Side-chain swaps in a minibinder against aspartate 1-decarboxylase

The target is aspartate 1-decarboxylase from Bacteroidota.

Target sequence: MLIHIMKSKIHRVKITQANVDYIGSITIDPVLMNAANIVAGEKVQVLNVSNGERLETYVIPGDTVGQIGINGPAALKMRINDIIIIVSYAMLNQNEAQTYKPTILFPNETNNSILE

Starting binder sequence: SLRRMQELLLKLYKLARNDPELQRMWNALSQVFVAIVRTKDPKEKARLAEEFARQAKELAEAIAEKQRENQ

Structure prediction before any mutation:
């Protein structure tokens, strides 16, 4: 039996850019993506800790250290400096899921850095 | 320093992102960086820093070779 299991989580990062007129997506620093085991085009859920909003979108790589950009109409509900959680899921066989270890990052929410 | 390694990773990412072989090398290099950040043992940090330098050089050389092919 295949089940959905949390594969990756970036726990509490600050939105650094919000562009309502762009195509819907979330832009993430590629070093953060790699550390979280997230690839370009991957579907993620985004939970806004600051206001309780939740959305689903796909990831595109950014070009700036600590970049977290909300693109598209979601930028009306998720603003610069809001704190968010980014989660992705995998489909695993139920037996595999029992020993699976997700990748979870706890960045510094002031600068979205994993260095501290 | 870790800040300089992070800045180098982003520079190399921009050069590697449109070539699958270079992307694979960049992903491996980035994983070495993540391991350095997570490791507390100074001897292991030093070993990983040497590995980072070696892989960064290999990636830079592969980028340069691909750029010569494209002229």

All structures and changes in binding described here are computed predictions, not measurements.

For the binder swap L9A, the computed result is weaker binding than in the starting design. L9, in the binder's first helix, rests against target V31, whereas alanine only grazes it. Binder L10 picks up a contact with target D63, but this apparently does not make up for the smaller hydrophobic side chain. The starting design remains the current lead.

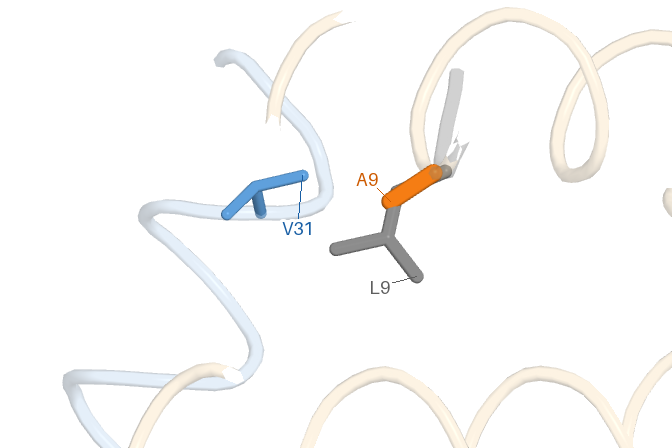
The L9A swap beside target V31, with the old side chain in gray, the new one in orange and the target in blue. Each close-up shows one of several predicted models, with close polar atoms joined by dashes; the discussion ignores those that don't recur across predictions.

In the N27T variant, the interaction with the target is predicted to weaken. Position 27 lies in the binder's second helix, and asparagine and threonine alike make only glancing contact with target N34. One helical turn away, binder Q31 loses the hydrogen bond from its backbone to N34. Threonine branches at its beta carbon and is often a poor fit in helices, so the cost may be indirect. The swap is dropped.

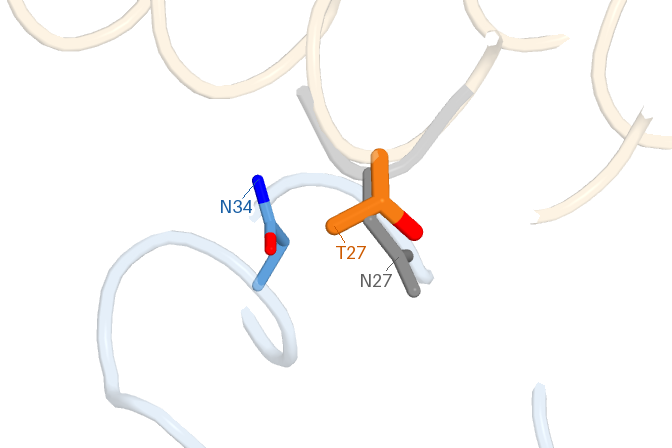
The N27T swap beside target N34.

The binder with W26F is predicted to bind far more weakly than the current lead. W26, in the second helix, lays its broad indole ring against target P30, V31 and N34. Phenylalanine keeps no consistent contact with the target, and binder Q31 also stops packing against N34. New contacts from binder L10 and K14 to target D63 do not compensate. The smaller ring seems unable to span this patch, and W26 stays.

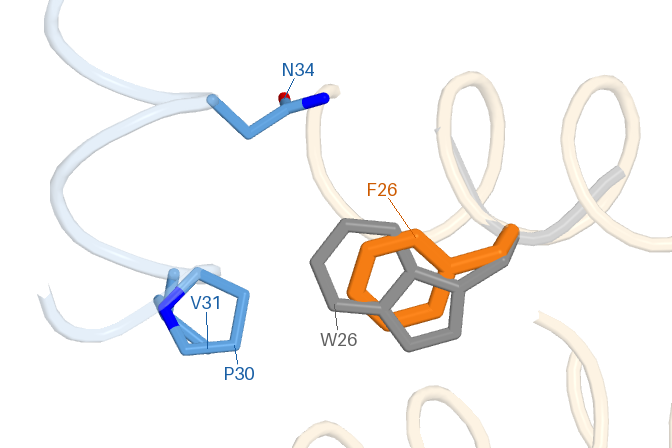
The W26F swap with target P30, V31 and N34.

Variant Q6A+Y13F+L29A is likely a looser binder than the current lead. In the first helix, Q6 lies against target V65, while alanine gives up that contact and just brushes target V31. F13 preserves the contacts of Y13 with target P30 and P61. Position 29, in the second helix, makes no lasting target contact with either residue, although removing a leucine could loosen the binder's own core. The loss cannot be assigned to one swap, and none is kept.

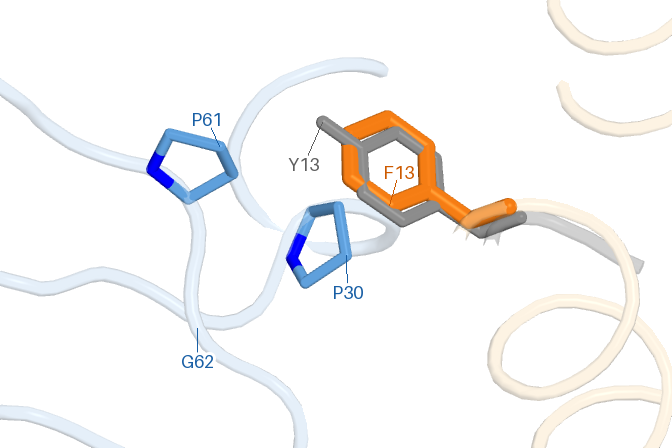
The Y13F swap with target P30, P61 and G62.

In the F33N variant, the binder's predicted hold on the target is about the same. F33, in the second helix, sits against target V31 and L115, whereas the small, polar asparagine only skims V31 and I114. Elsewhere, binder R3 meets target V65, binder R38 meets target E116, and binder N27 forms a hydrogen bond to target N34. Against these gains, binder L2 leaves L115 and binder Q31 loses part of its contact with N34. The changes may roughly cancel, and the current lead keeps F33.

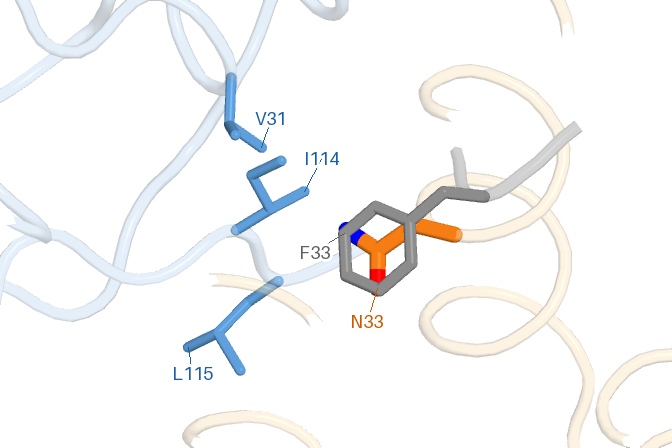
The F33N swap with target V31, I114 and L115.

The calculation for V37W gives weaker binding. V37, further along the second helix, touches target L115. Tryptophan reaches instead to target L105 and I114 and forms a hydrogen bond to the I114 backbone, while binder Q31 loses its backbone hydrogen bond to target N34. The new contacts look reasonable and do not themselves explain the result, though so bulky a ring may shift the way the helix sits. Valine is retained.

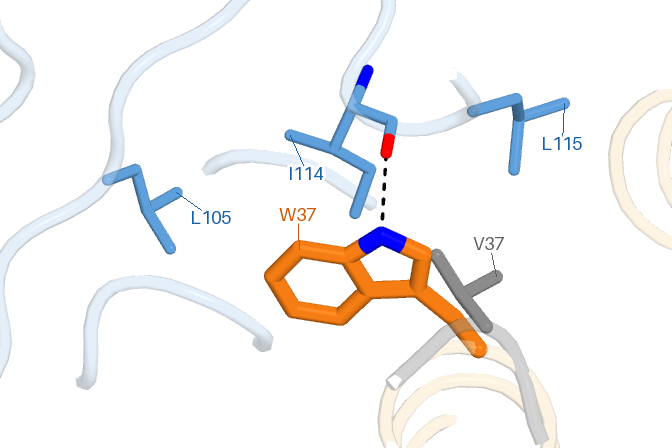
The V37W swap with target L105, I114 and L115.

In the Q6K+Q31K+Q55L variant, the modelled interaction is greatly weakened. Binder K6 keeps the contact with target V65, adds one with V31 and forms a salt bridge with D29, and binder K14 gains a hydrogen bond to the backbone of target D63. In the second helix, however, Q31 had been hydrogen bonded to both the side chain and the backbone of target N34, which K31 scarcely reaches. Position 55, in the third helix, has no persistent target contact before or after. The lost bonds to N34 are a plausible cause, but no variant isolates Q31K. All three swaps are discarded.

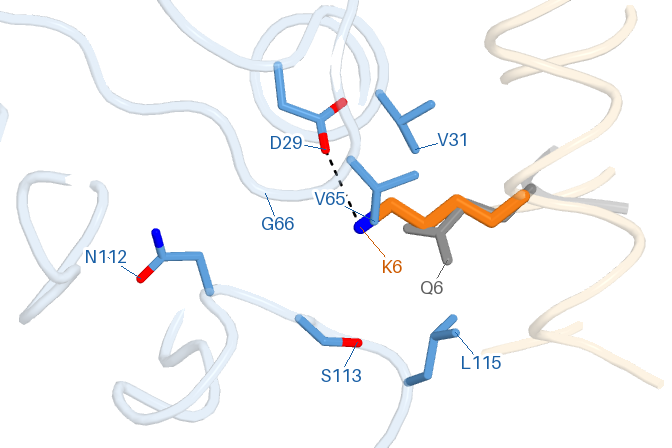
The Q6K swap with nearby target residues, including D29, V31 and V65.

The binder with R3E is predicted to bind more strongly than the current lead. R3, near the start of the first helix, makes only marginal contact with target V65 and L115, whereas glutamate settles against L115. Binder Q6 now also meets L115 and forms a hydrogen bond to target S113, and binder L10 reaches target D63. No salt bridge appears, so the gain may come from better seating of the helix. A negative charge near a helix's amino terminus also tends to stabilize it. This variant becomes the current lead.

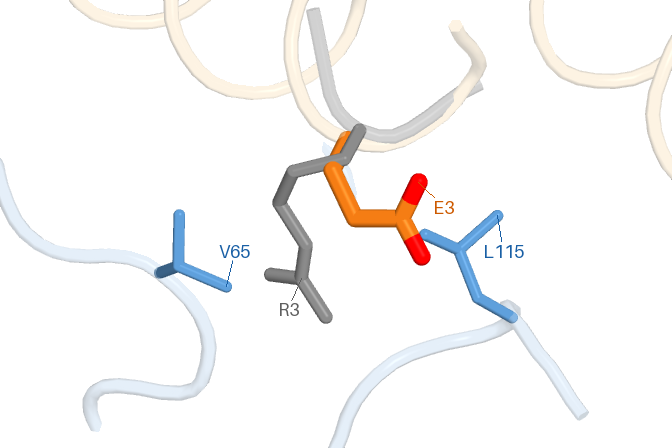
The R3E swap with target V65 and L115.

With E3 in place, variant W26F is likely far looser than the current lead. Phenylalanine again fails to keep the contacts that tryptophan makes with target P30, V31 and N34. The contacts that binder Q6 and L10 gained with R3E disappear as well. A large penalty in two backgrounds suggests that the full indole ring anchors the binder, and W26 is kept.

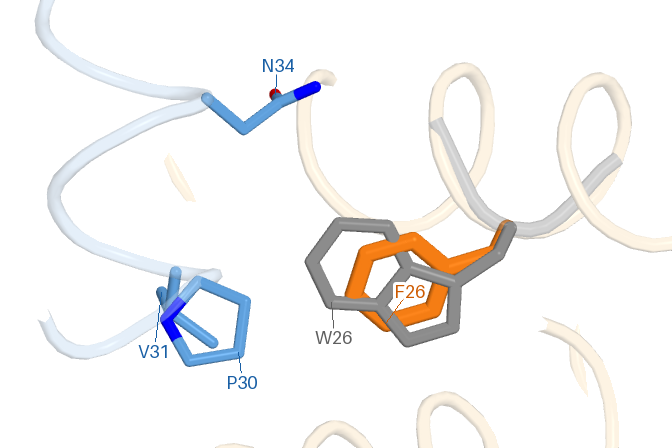
The W26F swap in the binder carrying E3, with target P30, V31 and N34.

In the Y13I variant, the binder's hold is predicted to be much weaker. Y13 lies against target P30 and P61, and proline rings are good partners for an aromatic face. Isoleucine reaches only P30. Binder R17 gains a hydrogen bond to the backbone of target G62, but binder Q6 lets go of target S113 and L115, and binder K14 leaves target D63. In this background, the shorter side chain appears to unsettle much of the first helix. The swap is not adopted.

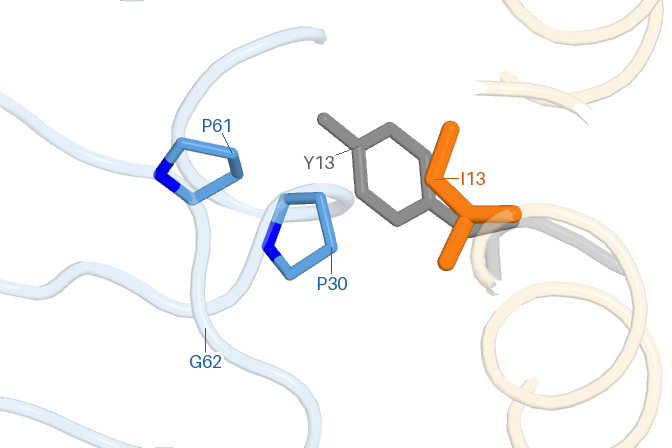
The Y13I swap with target P30, P61 and G62.

For V34I, the computed binding is weaker. V34, in the binder's second helix, touches target A35, and the extra carbon of isoleucine extends that contact to target N34. Yet binder Q6 loses target S113 and L115, and binder L10 loses target D63. A local gain on one helix may thus come at the expense of the other. The current lead is unchanged.

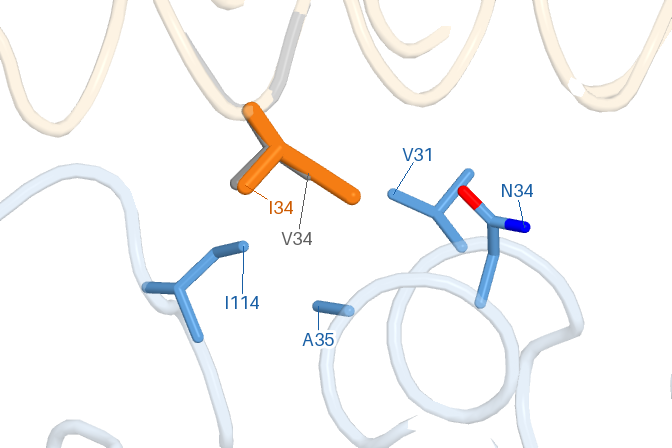
The V34I swap with target V31, N34, A35 and I114.

In the R24Q variant, the predicted interaction is essentially preserved. Neither arginine nor glutamine at this position in the second helix stays in contact with the target, which probably explains why removing the charge matters so little. The current lead keeps R24.

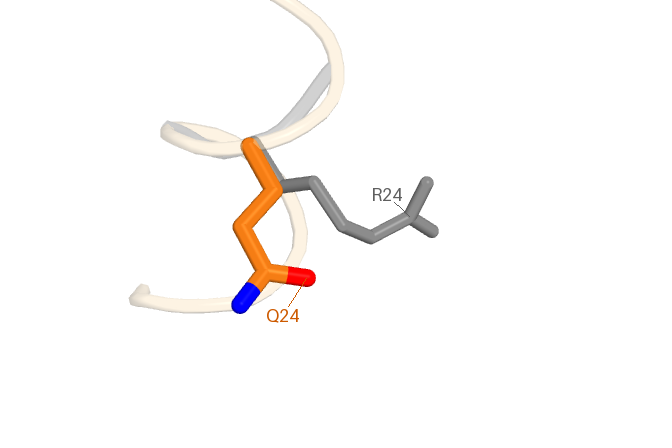
The R24Q swap, with no target residue near enough to be drawn.

The binder with S30L is expected to bind far more weakly than the current lead. S30, in the middle of the second helix, lies against target N34 and forms a hydrogen bond with it. Leucine touches target N34 and A35 but cannot make that bond. Binder W26 also loses target P30, and binder Q6 trades target S113 and L115 for V31. The site seems to suit a small polar residue, with leucine perhaps wedging the surfaces apart. Serine stays.

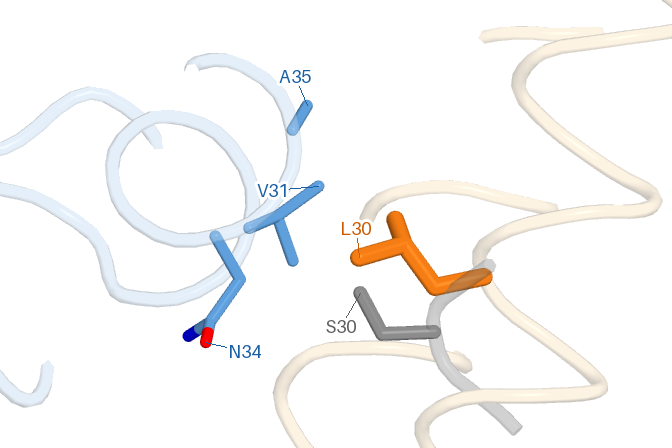
The S30L swap with target V31, N34 and A35.

Variant L10M is likely tighter than the current lead. L10, in the first helix, now lies among target P30, V31, D63, T64 and V65. Methionine keeps these contacts except the one with V31, so the contacts alone do not explain the gain. Its flexible, unbranched chain may simply fit the loop from D63 to V65 more comfortably. The binder with R3E+L10M becomes the current lead.

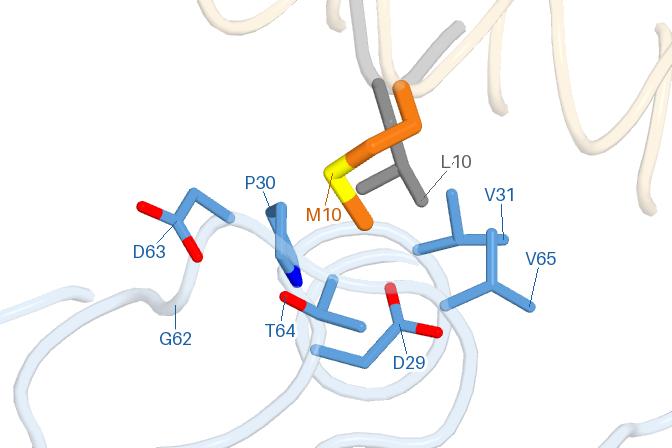
The L10M swap with nearby target residues, including P30, V31, D63, T64 and V65.

In the Y13I variant of this new lead, the binder's modelled hold is much weaker. Isoleucine again keeps target P30 and loses P61. Binder Q6 once more parts from target S113 and L115, and this time binder W26 loses target N34. Methionine at position 10 evidently does not rescue the swap, and it is set aside.

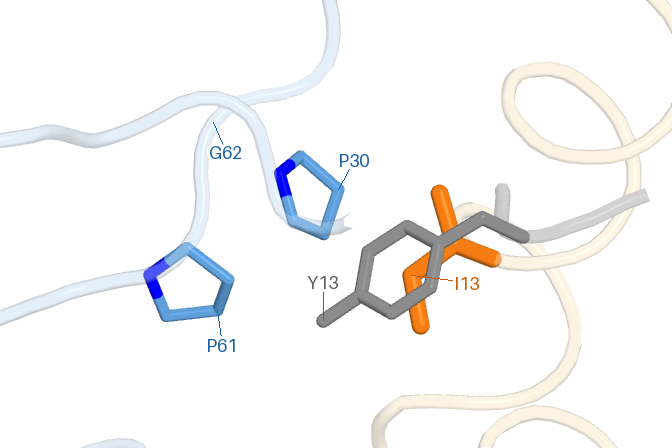
The Y13I swap in the binder carrying E3 and M10, with target P30, P61 and G62.

The computed result for Q6Y+Y13I+V34I is tighter binding. Binder Q6 had touched target V65 and L115 and formed a hydrogen bond to S113. Tyrosine lies against all of these, extends to target D29 and V31, and makes its hydrogen bond to D29 instead. Binder I13 moves from the target's prolines to D63, while binder I34 meets target V31, N34 and A35. Binder M10 gains V31, and binder R17 and N27 form hydrogen bonds to the target G62 backbone and N34, respectively. Binder L9 loses V31, and binder W26 and S30 no longer nestle against N34.

Y13I and V34I were each unfavorable alone, so Y6 is a plausible source of the gain, perhaps seating the binder in a way that accommodates both isoleucines. Q6Y is never tested by itself, however, and the credit belongs to the combination. All three swaps are carried forward.

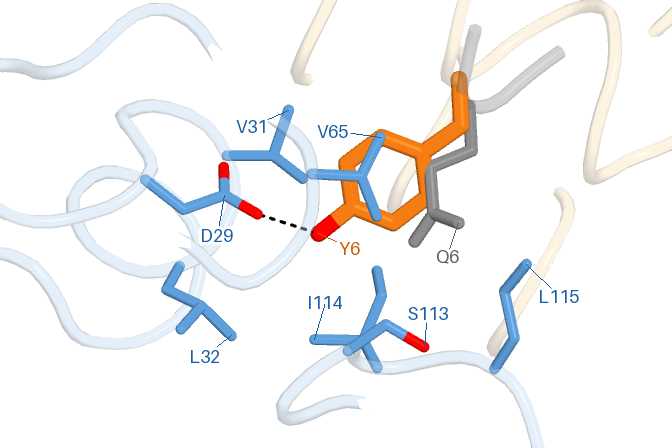
The Q6Y swap with nearby target residues, including D29, V31, V65, S113 and L115.

The best design overall carries R3E+Q6Y+L10M+Y13I+V34I. It is predicted to bind far better than the starting design, and its interface is modelled with confidence.

Final binder sequence: SLERMYELLMKLIKLARNDPELQRMWNALSQVFIAIVRTKDPKEKARLAEEFARQAKELAEAIAEKQRENQ

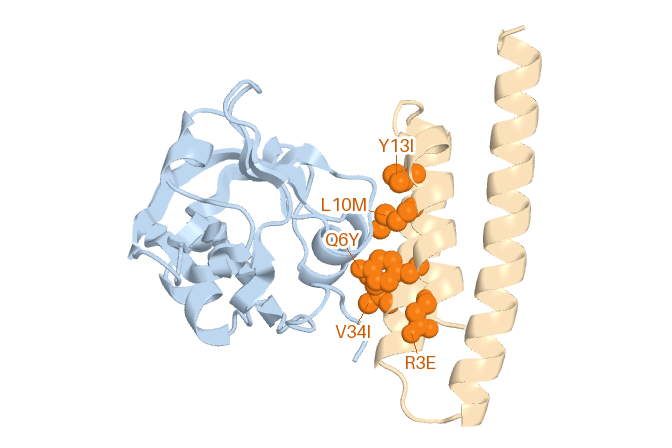
The final complex, with the target in pale blue, the binder in pale orange and the side chains that differ from the start as orange spheres.

For this target, the predictions favor a binder whose first two helices cover the hydrophobic surface at target P30, V31, V65 and L115 and make hydrogen bonds around its edge. On the first helix, they favor glutamate over arginine at position 3, leucine over alanine at 9, and methionine over leucine at 10. Tyrosine at 6 offers a ring for the hydrophobic surface and a hydroxyl for target D29, though its support comes only from a combination. On the second helix, they favor tryptophan at 26 over target P30 and V31, with asparagine at 27 and a small polar serine at 30 facing target N34. Binder positions 24 and 33 tolerate the swaps tried.

The predictions argue against shrinking binder W26, placing a bulky hydrophobic residue at 30, or enlarging V37 to tryptophan, and they suggest caution in replacing Q31. Position 13 is best left as tyrosine and position 34 as valine when changed singly, since isoleucines there are favored only together and in the company of Y6.